# Fitting a helical minibinder to a Patulibacter SCP2 domain

An arginine at the end of a largely hydrophobic stretch of helix is the most distinctive residue of this site on the SCP2 domain-containing protein from Patulibacter. The starting design, a 73-residue minibinder, lay against the site with two helices.

Target: MLFTTADDVHESLGRLLQELAVDPDLGARLTHLDTVVQLKCRHPDATVTLVARSAEPARVALGEPGEDVPEPDVVLTMDADVAHHLWLGHQNVAIGVARGFIQAKGDSRKVLDLLGLTGEIVPRYEQLLRAAGREDLLATVAS

Starting binder: MSEEEKKEEIIEDLESRIEFLTEAIGFSIKQFIKDLKKAKDEESYKKLERDFEEIILEKEELIKTIEEYKKAN

Modelled complex:
Amino acid sequence: MLFTTADDVHESLGRLLQELAVDPDLGARLTHLDTVVQLKCRHPDATVTLVARSAEPARVALGEPGEDVPEPDVVLTMDADVAHHLWLGHQNVAIGVARGFIQAKGDSRKVLDLLGLTGEIVPRYEQLLRAAGREDLLATVAS
Amino acid sequence: MSEEEKKEEIIEDLESRIEFLTEAIGFSIKQFIKDLKKAKDEESYKKLERDFEEIILEKEELIKTIEEYKKAN
Repeated sequence: MLFTTADDVHESLGRLLQELAVDPDLGARLTHLDTVVQLKCRHPDATVTLVARSAEPARVALGEPGEDVPEPDVVLTMDADVAHHLWLGHQNVAIGVARGFIQAKGDSRKVLDLLGLTGEIVPRYEQLLRAAGREDLLATVAS
Repeated sequence: MSEEEKKEEIIEDLESRIEFLTEAIGFSIKQFIKDLKKAKDEESYKKLERDFEEIILEKEELIKTIEEYKKAN
């Protein structure tokens, strides 16, 4: 396991989504999708919800969603290690779904539109890990 | 949970994966057309081709798995 606690996941995978949401270009592209996407990680258990409705600035809720978090249009369930490799560009999402590493529930077109941004996500995630002193995670190999 | 209920859940899961892969095939075609309009190097086109072929093969394998699973019971 590359991550030990839910806080580890929130400070890496969750923080990446927070940085995308406040980015002037990517944040606007996220709200254009007009979706609520929930990432449910296992090993460890951790939940991150991207709220990207067109009427509001995009935002991220960390942990179990409260009443202020809308019901998701899409729920993605996977091990935290799988999500890590997805953010590094080491895991193809469609193949992950086909092989059962990723469970996708909800509107598949919105999932694919969101994941079409992965080319811009990889370098940002790499920079975030370096800034956080987690360069150890950059040398990992997908299982 | 009964054996029949477990079988239905497995089939529904496999069908859900096939539906996702069907949408992913359409997405890969759109990305390929977009890349053609933007002049890309040969390696980028080969990667798209490999990813597209792998997605198709995975979909075909899931269809075979469902058919075999239904025949076994």

All structures and outcomes here were computed, and none was checked at the bench. Each mutant was made from, and compared with, the best design so far, called the parent. Mutations always refer to the binder.

## 1. Lys38Glu

Lys38, in helix 1, had no lasting contact with the target. With glutamate introduced, the predicted verdict was improvement, and the mutation was kept. Glu38 made no lasting contact either, so the interface offered no explanation.

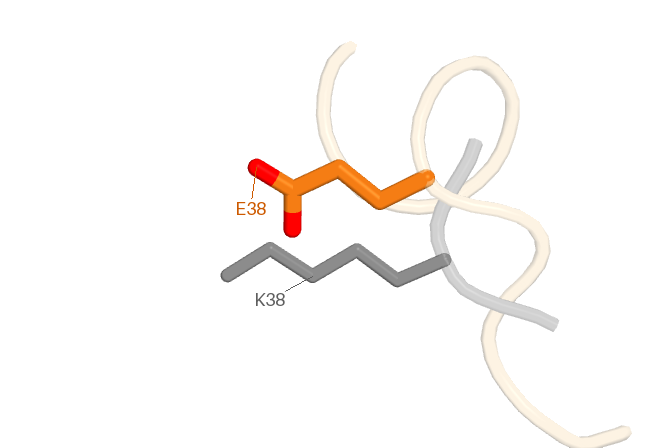
Lys38Glu, with the old side chain gray and the new one orange; target residues, blue in these close-ups, are too distant to appear. Each close-up shows one of several predicted models, with close polar atoms joined by dashes; the description keeps to bonds found in a majority of the models.

## 2. Arg17Leu

Arg17, in helix 1, lay against target Val97 and Ala98 and hydrogen-bonded to the Ala98 backbone. The computed effect of leucine was strongly unfavorable, with no reliable placement of the binder. Backbone carbonyls near the end of a helix often lack partners, and leucine cannot donate a hydrogen bond to them, which probably contributed.

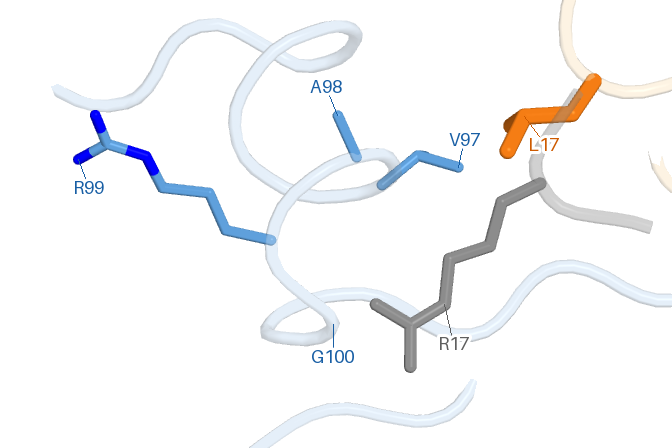
Arg17Leu beside target Val97, Ala98, Arg99 and Gly100.

## 3. Glu54Gln/Glu58Phe

In helix 2, Glu54 rested on target Ile95, while Glu58 touched Ala98 and formed a salt bridge with Arg99. Together the mutations weakened predicted binding.

Gln54 hydrogen-bonded to target Asn92, Phe58 settled on Ala94 and Ile95, and the binder shifted. It gained contacts with target Leu115, Ile95 and Arg99, but binder Arg17, Phe20 and Leu21 lost Val97, Ala104 and Ala94, respectively. The bulky ring may have levered helix 1 out of position, though it was not tested alone.

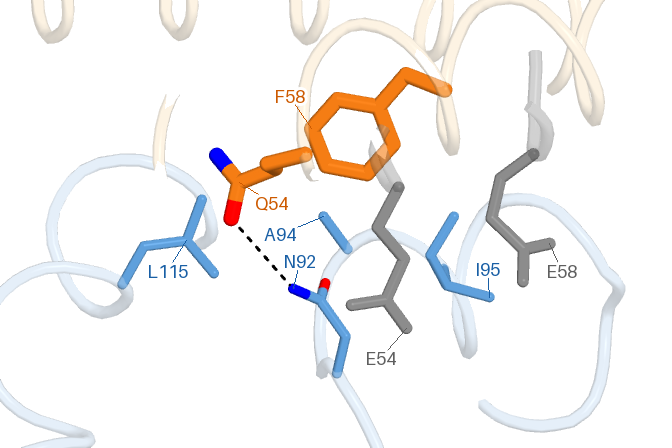
Glu54Gln/Glu58Phe with target Asn92, Ala94, Ile95 and Leu115, the old binder overlaid on the new arrangement.

## 4. Leu21Val/Glu54Gln

Leu21, in helix 1, covered target Ala94 and Ala98, and Glu54 leaned on Ile95. This mutant was modelled as an improved binder and became the parent. Val21 reached only Ala98, while Gln54 stayed on Ile95. A neutral amide may suit that hydrophobic neighbor better than a carboxylate, but this pair could not apportion the credit.

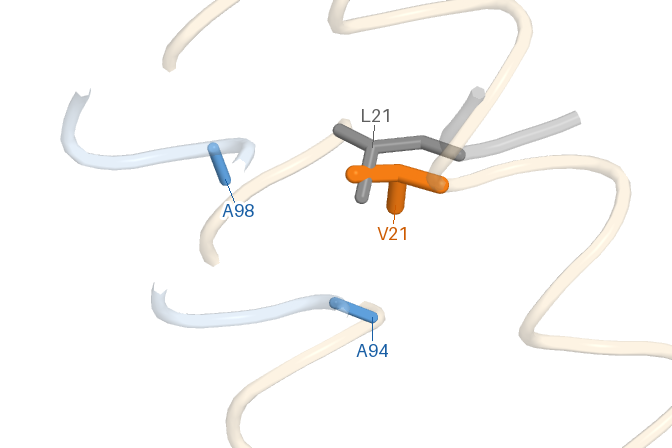
Leu21Val facing target Ala94 and Ala98.

## 5. Arg17Met/Glu23Asp/Ile55Val

Arg17 held target Val97 and Ala98. Glu23, in helix 1, only grazed Ser108, Arg109 and Leu112, and Ile55, in helix 2, sat on Ala94 and Ile95. The predicted verdict was severe impairment, and no dependable complex emerged. Methionine, like leucine, lacks a side-chain donor for the backbone bond, although the two shortened side chains could also have mattered.

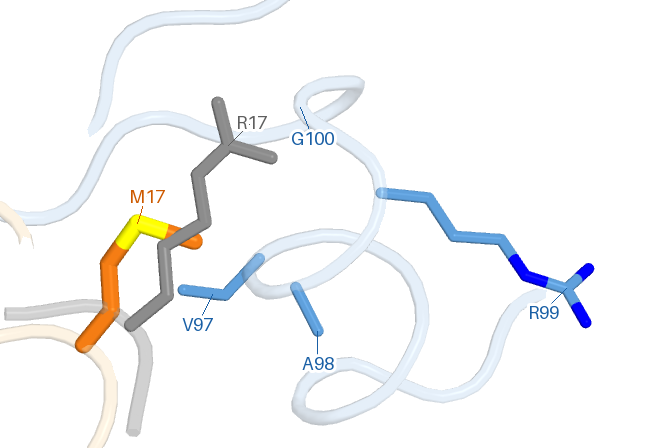
Arg17Met near target Val97, Ala98, Arg99 and Gly100.

## 6. Ala24Glu

Ala24, in helix 1, pressed its methyl group against target Leu112. Glutamate had a very unfavorable computed effect and left the binding arrangement uncertain. It likely forced both bulk and charge into a tight hydrophobic spot.

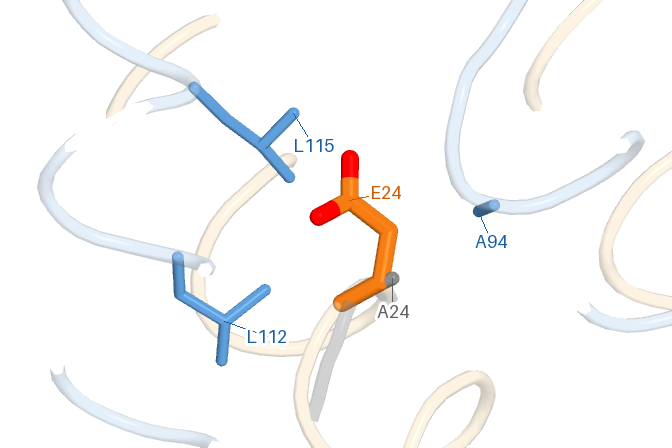
Ala24Glu among target Ala94, Leu112 and Leu115.

## 7. Gln54Glu

Gln54 rested on target Ile95. Restoring the original glutamate weakened predicted binding. Glu54 kept Ile95 and added a salt bridge to Arg99, while binder Phe27 lost touch with target Gly116.

This isolated a preference for glutamine in this parent. An exposed salt bridge may not repay the cost of holding a charge beside a hydrophobic side chain.

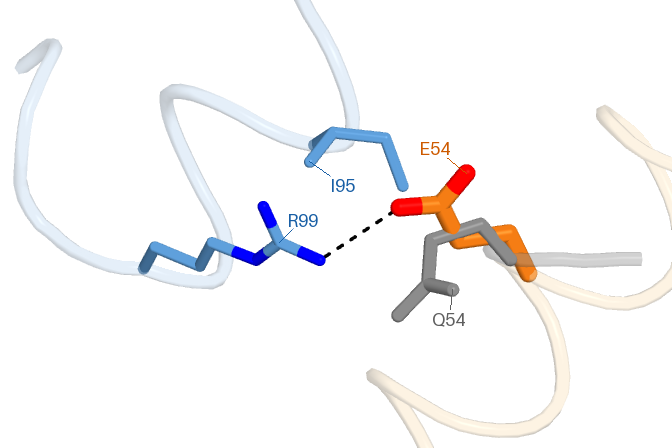
Gln54Glu with target Ile95 and Arg99.

## 8. Phe20Trp/Ile55Leu

Phe20, in helix 1, nestled among target Val93, Ala94, Val97, Ala104, Ser108, Val111 and Leu112. Ile55 touched Ala94 and Ile95. The mutant came out as a compromised binder in the model.

Trp20 reached target Leu76 but gave up Val93, Ala94 and Leu112, whereas Leu55 kept its predecessor's partners. Binder Arg17 gained a bond to the target Val97 backbone, and binder Phe27 lost Gly116. A poorly fitting indole is the likelier cause, though not an isolated one.

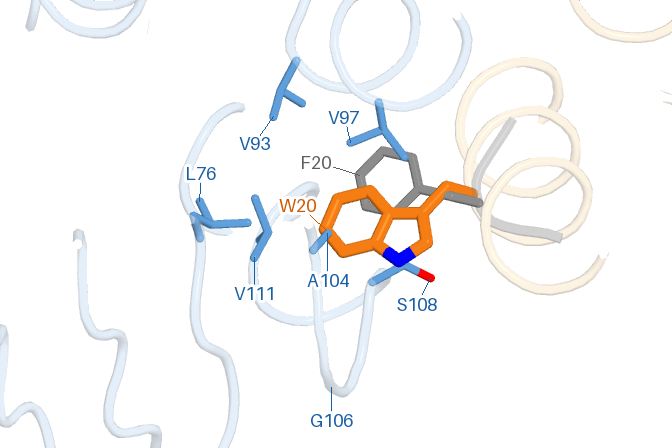
Phe20Trp with target Leu76, Val93, Val97, Ala104, Ser108 and Val111.

## 9. Phe20Tyr/Glu58Lys

Phe20 filled that hydrophobic pocket, and Glu58 contacted target Ala98 and paired with Arg99. With both replaced, the prediction was heavy impairment, without a credible docked structure. Tyrosine may have buried an unsatisfied hydroxyl, and lysine may have repelled Arg99.

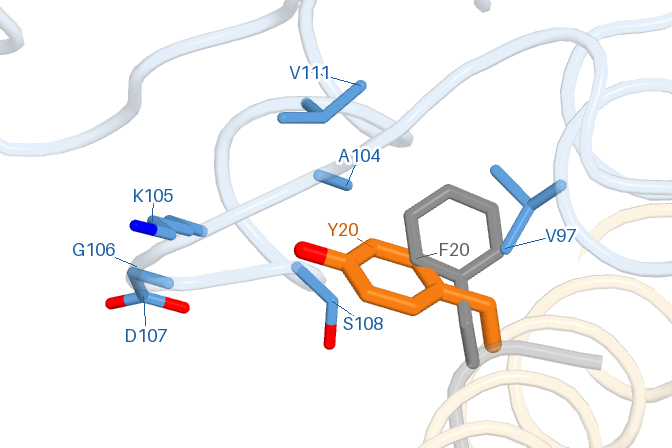
Phe20Tyr near target Val97, Ala104, Ser108 and Val111.

## 10. Arg17Gln/Val21Ala

Arg17 and Val21 both touched target Ala98, with Arg17 also bonding to its backbone and covering Val97. The computed effect was sharply unfavorable, and the binder could not be placed with confidence. Shortening both side chains plausibly left too little cover over this end of the target helix.

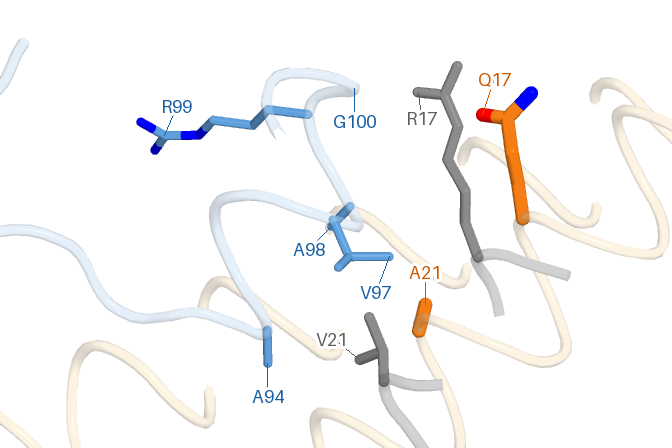
Arg17Gln/Val21Ala overlaid on the parent's position, near target Ala94, Val97, Ala98 and Arg99.

## 11. Arg17Gln/Glu58Pro

Arg17 gripped target Val97 and Ala98, and Glu58 met Ala98 and Arg99. These mutations greatly weakened predicted binding.

Gln17 bonded to the backbones of target Val97 and Ala98, and Pro58 lay on Ala94 and Ile95. Binder Asp13 and Glu61 picked up target Gln103 and Arg99, but binder Phe27, Gln54 and Ile55 lost Gly116, Ile95 and Ala94. Proline probably distorted helix 2, and keeping a donor at position 17 was not enough to save this pair.

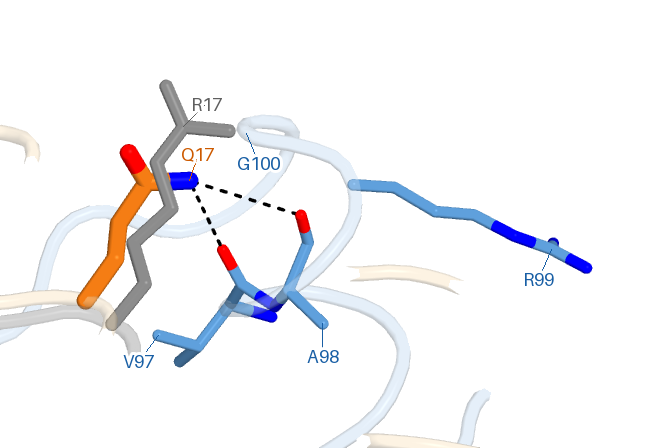
Arg17Gln beside target Val97, Ala98, Arg99 and Gly100.

## 12. Phe20Leu/Ala24Arg

Phe20 occupied the pocket, and Ala24 shared target Leu112 with it. The mutant was modelled as a badly compromised binder with no trustworthy orientation. Leucine may have underfilled the pocket, while arginine, like glutamate before it, brought a large charged group to position 24.

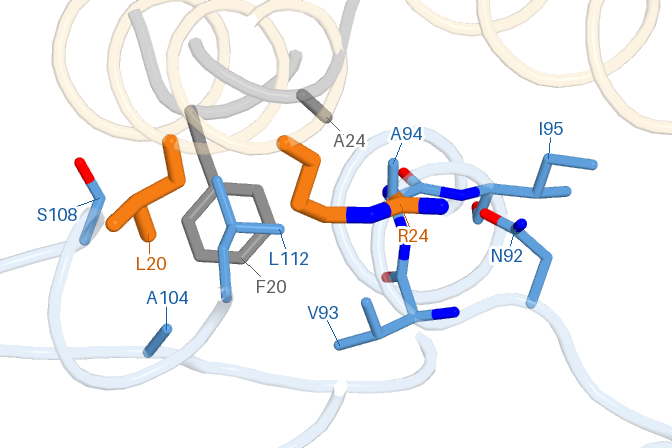
Phe20Leu/Ala24Arg overlaid on the parent's position, near target Val93, Ala94, Ala104, Ser108 and Leu112.

## 13. Phe20Met

Phe20 spanned the pocket from target Val93 to Leu112. With methionine as the only change, the predicted verdict was drastic impairment, and no convincing complex formed. Hydrophobicity alone was apparently insufficient, and the pocket seemed to need a rigid, flat ring of the right size.

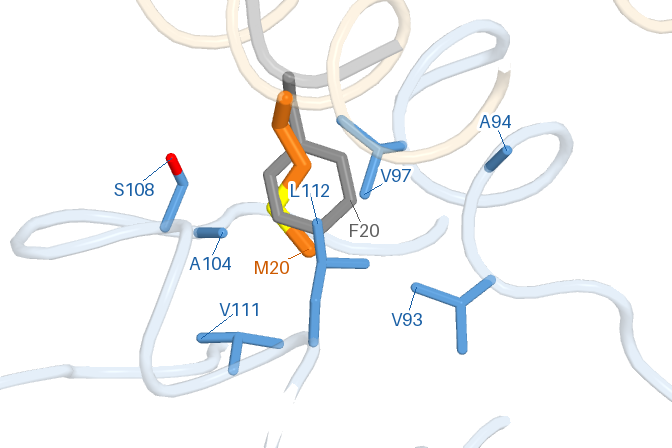
Phe20Met amid target Val93, Ala94, Val97, Ala104, Ser108, Val111 and Leu112.

## 14. Glu23His

Glu23 only brushed target Ser108, Arg109 and Leu112. The computed effect of histidine was essentially null, so the parent stayed. His23 did hydrogen-bond to Ser108, but at the rim such a bond may merely replace one to water.

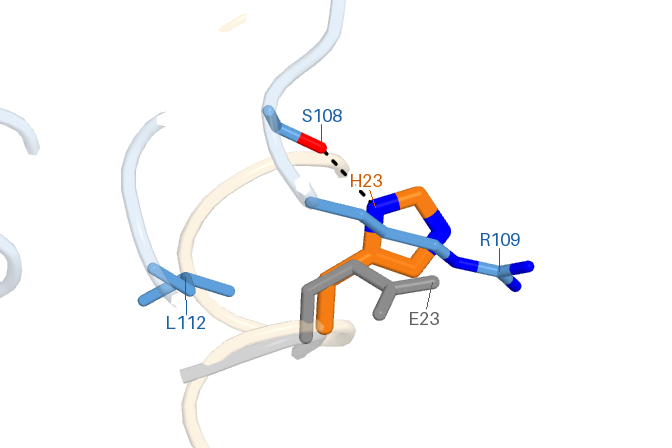
Glu23His with target Ser108, Arg109 and Leu112.

## 15. Glu23His/Ser28Thr

Glu23 again started out skimming the rim, and Ser28, in helix 1, had no persistent target contact. The pair strengthened predicted binding, and both mutations were carried forward. His23 bonded to target Ser108 as before, while Thr28 made no lasting contact. Since histidine alone was neutral, the gain seemed to need Thr28, for reasons the contacts did not reveal.

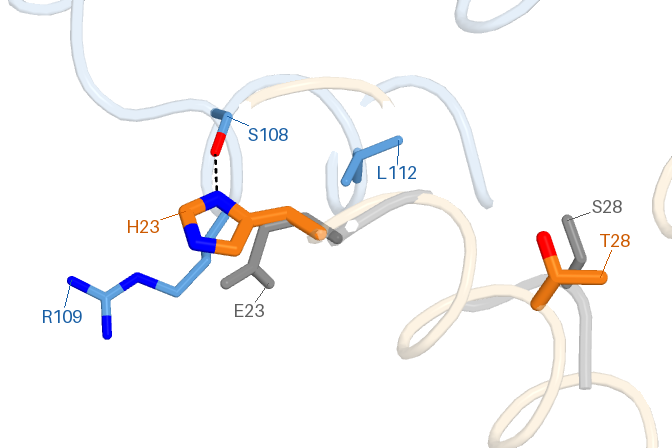
Glu23His/Ser28Thr with target Ser108, Arg109 and Leu112.

## 16. Tyr45Leu/Ile55His/Glu58Ala

In helix 2, Tyr45 had no regular target partner, Ile55 sat on target Ala94 and Ile95, and Glu58 touched Ala98 and bridged to Arg99. The triple mutant was predicted to be an improved binder and became the parent.

His55 hydrogen-bonded to target Asn92 while still touching Ala94. Ala58 just grazed Ile95 and Ala98, and Leu45 stayed out of the interface. Binder Val21 lost target Ala98, and binder Asp51 lost its bond to Asn92. Histidine may suit this boundary between polar and hydrophobic surface, and alanine favors helices, but no single mutation can take the credit.

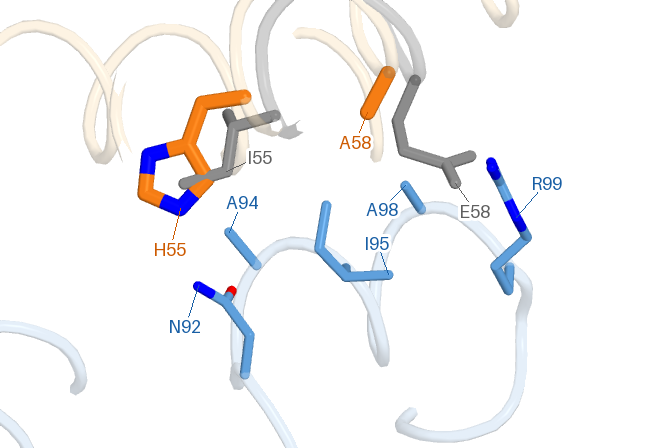
Ile55His/Glu58Ala with target Asn92, Ala94, Ile95, Ala98 and Arg99.

## 17. Asp51Glu/Glu61Asn

Also in helix 2, Asp51 made glancing contact with target Asn92, and Glu61 now formed a salt bridge with Arg99. With both mutations introduced, the predicted verdict was no real change, and the parent was retained. Glu51 remained marginal and Asn61 had no stable partner, again suggesting that pairing with Arg99 contributed little.

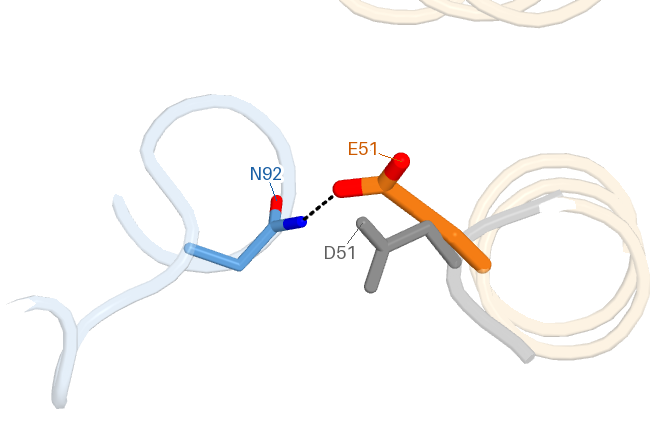
Asp51Glu near target Asn92.

## What this target wants from a binder

The best design was mutant 16, carrying Leu21Val/Glu23His/Ser28Thr/Lys38Glu/Tyr45Leu/Glu54Gln/Ile55His/Glu58Ala. Its interface was modelled with confidence, and its predicted binding was far better than the starting design's.

Final binder: MSEEEKKEEIIEDLESRIEFVTHAIGFTIKQFIKDLKEAKDEESLKKLERDFEQHILAKEELIKTIEEYKKAN

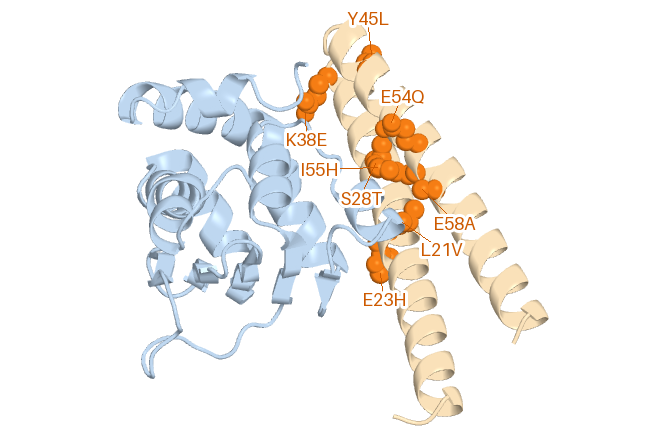
The final complex, with the target pale blue, the binder pale orange and the side chains changed from the start as orange spheres.

The predictions favored three anchors on binder helix 1: phenylalanine at 20 in the hydrophobic pocket, arginine at 17 against target Val97 and Ala98 with its backbone hydrogen bond, and a small alanine at 24 against target Leu112. Every mutant that altered one of these fared worse. Binder Phe27 and Leu62, never varied, added hydrophobic cover on target Leu112 and Ala98.

Around that core, the predictions favored neutral glutamine over glutamate at binder position 54. They accommodated histidines at 23 and 55, bonded to target Ser108 and Asn92, and smaller side chains at 21 (valine) and 58 (alanine). Binder Glu61 paired with target Arg99, but salt bridges to that conspicuous arginine appeared dispensable.

The computed results argued against swapping the ring at 20, removing the donor at 17 or putting charged bulk at 24. Phenylalanine, lysine and proline at 58 also looked best avoided, although each was tried only alongside another mutation.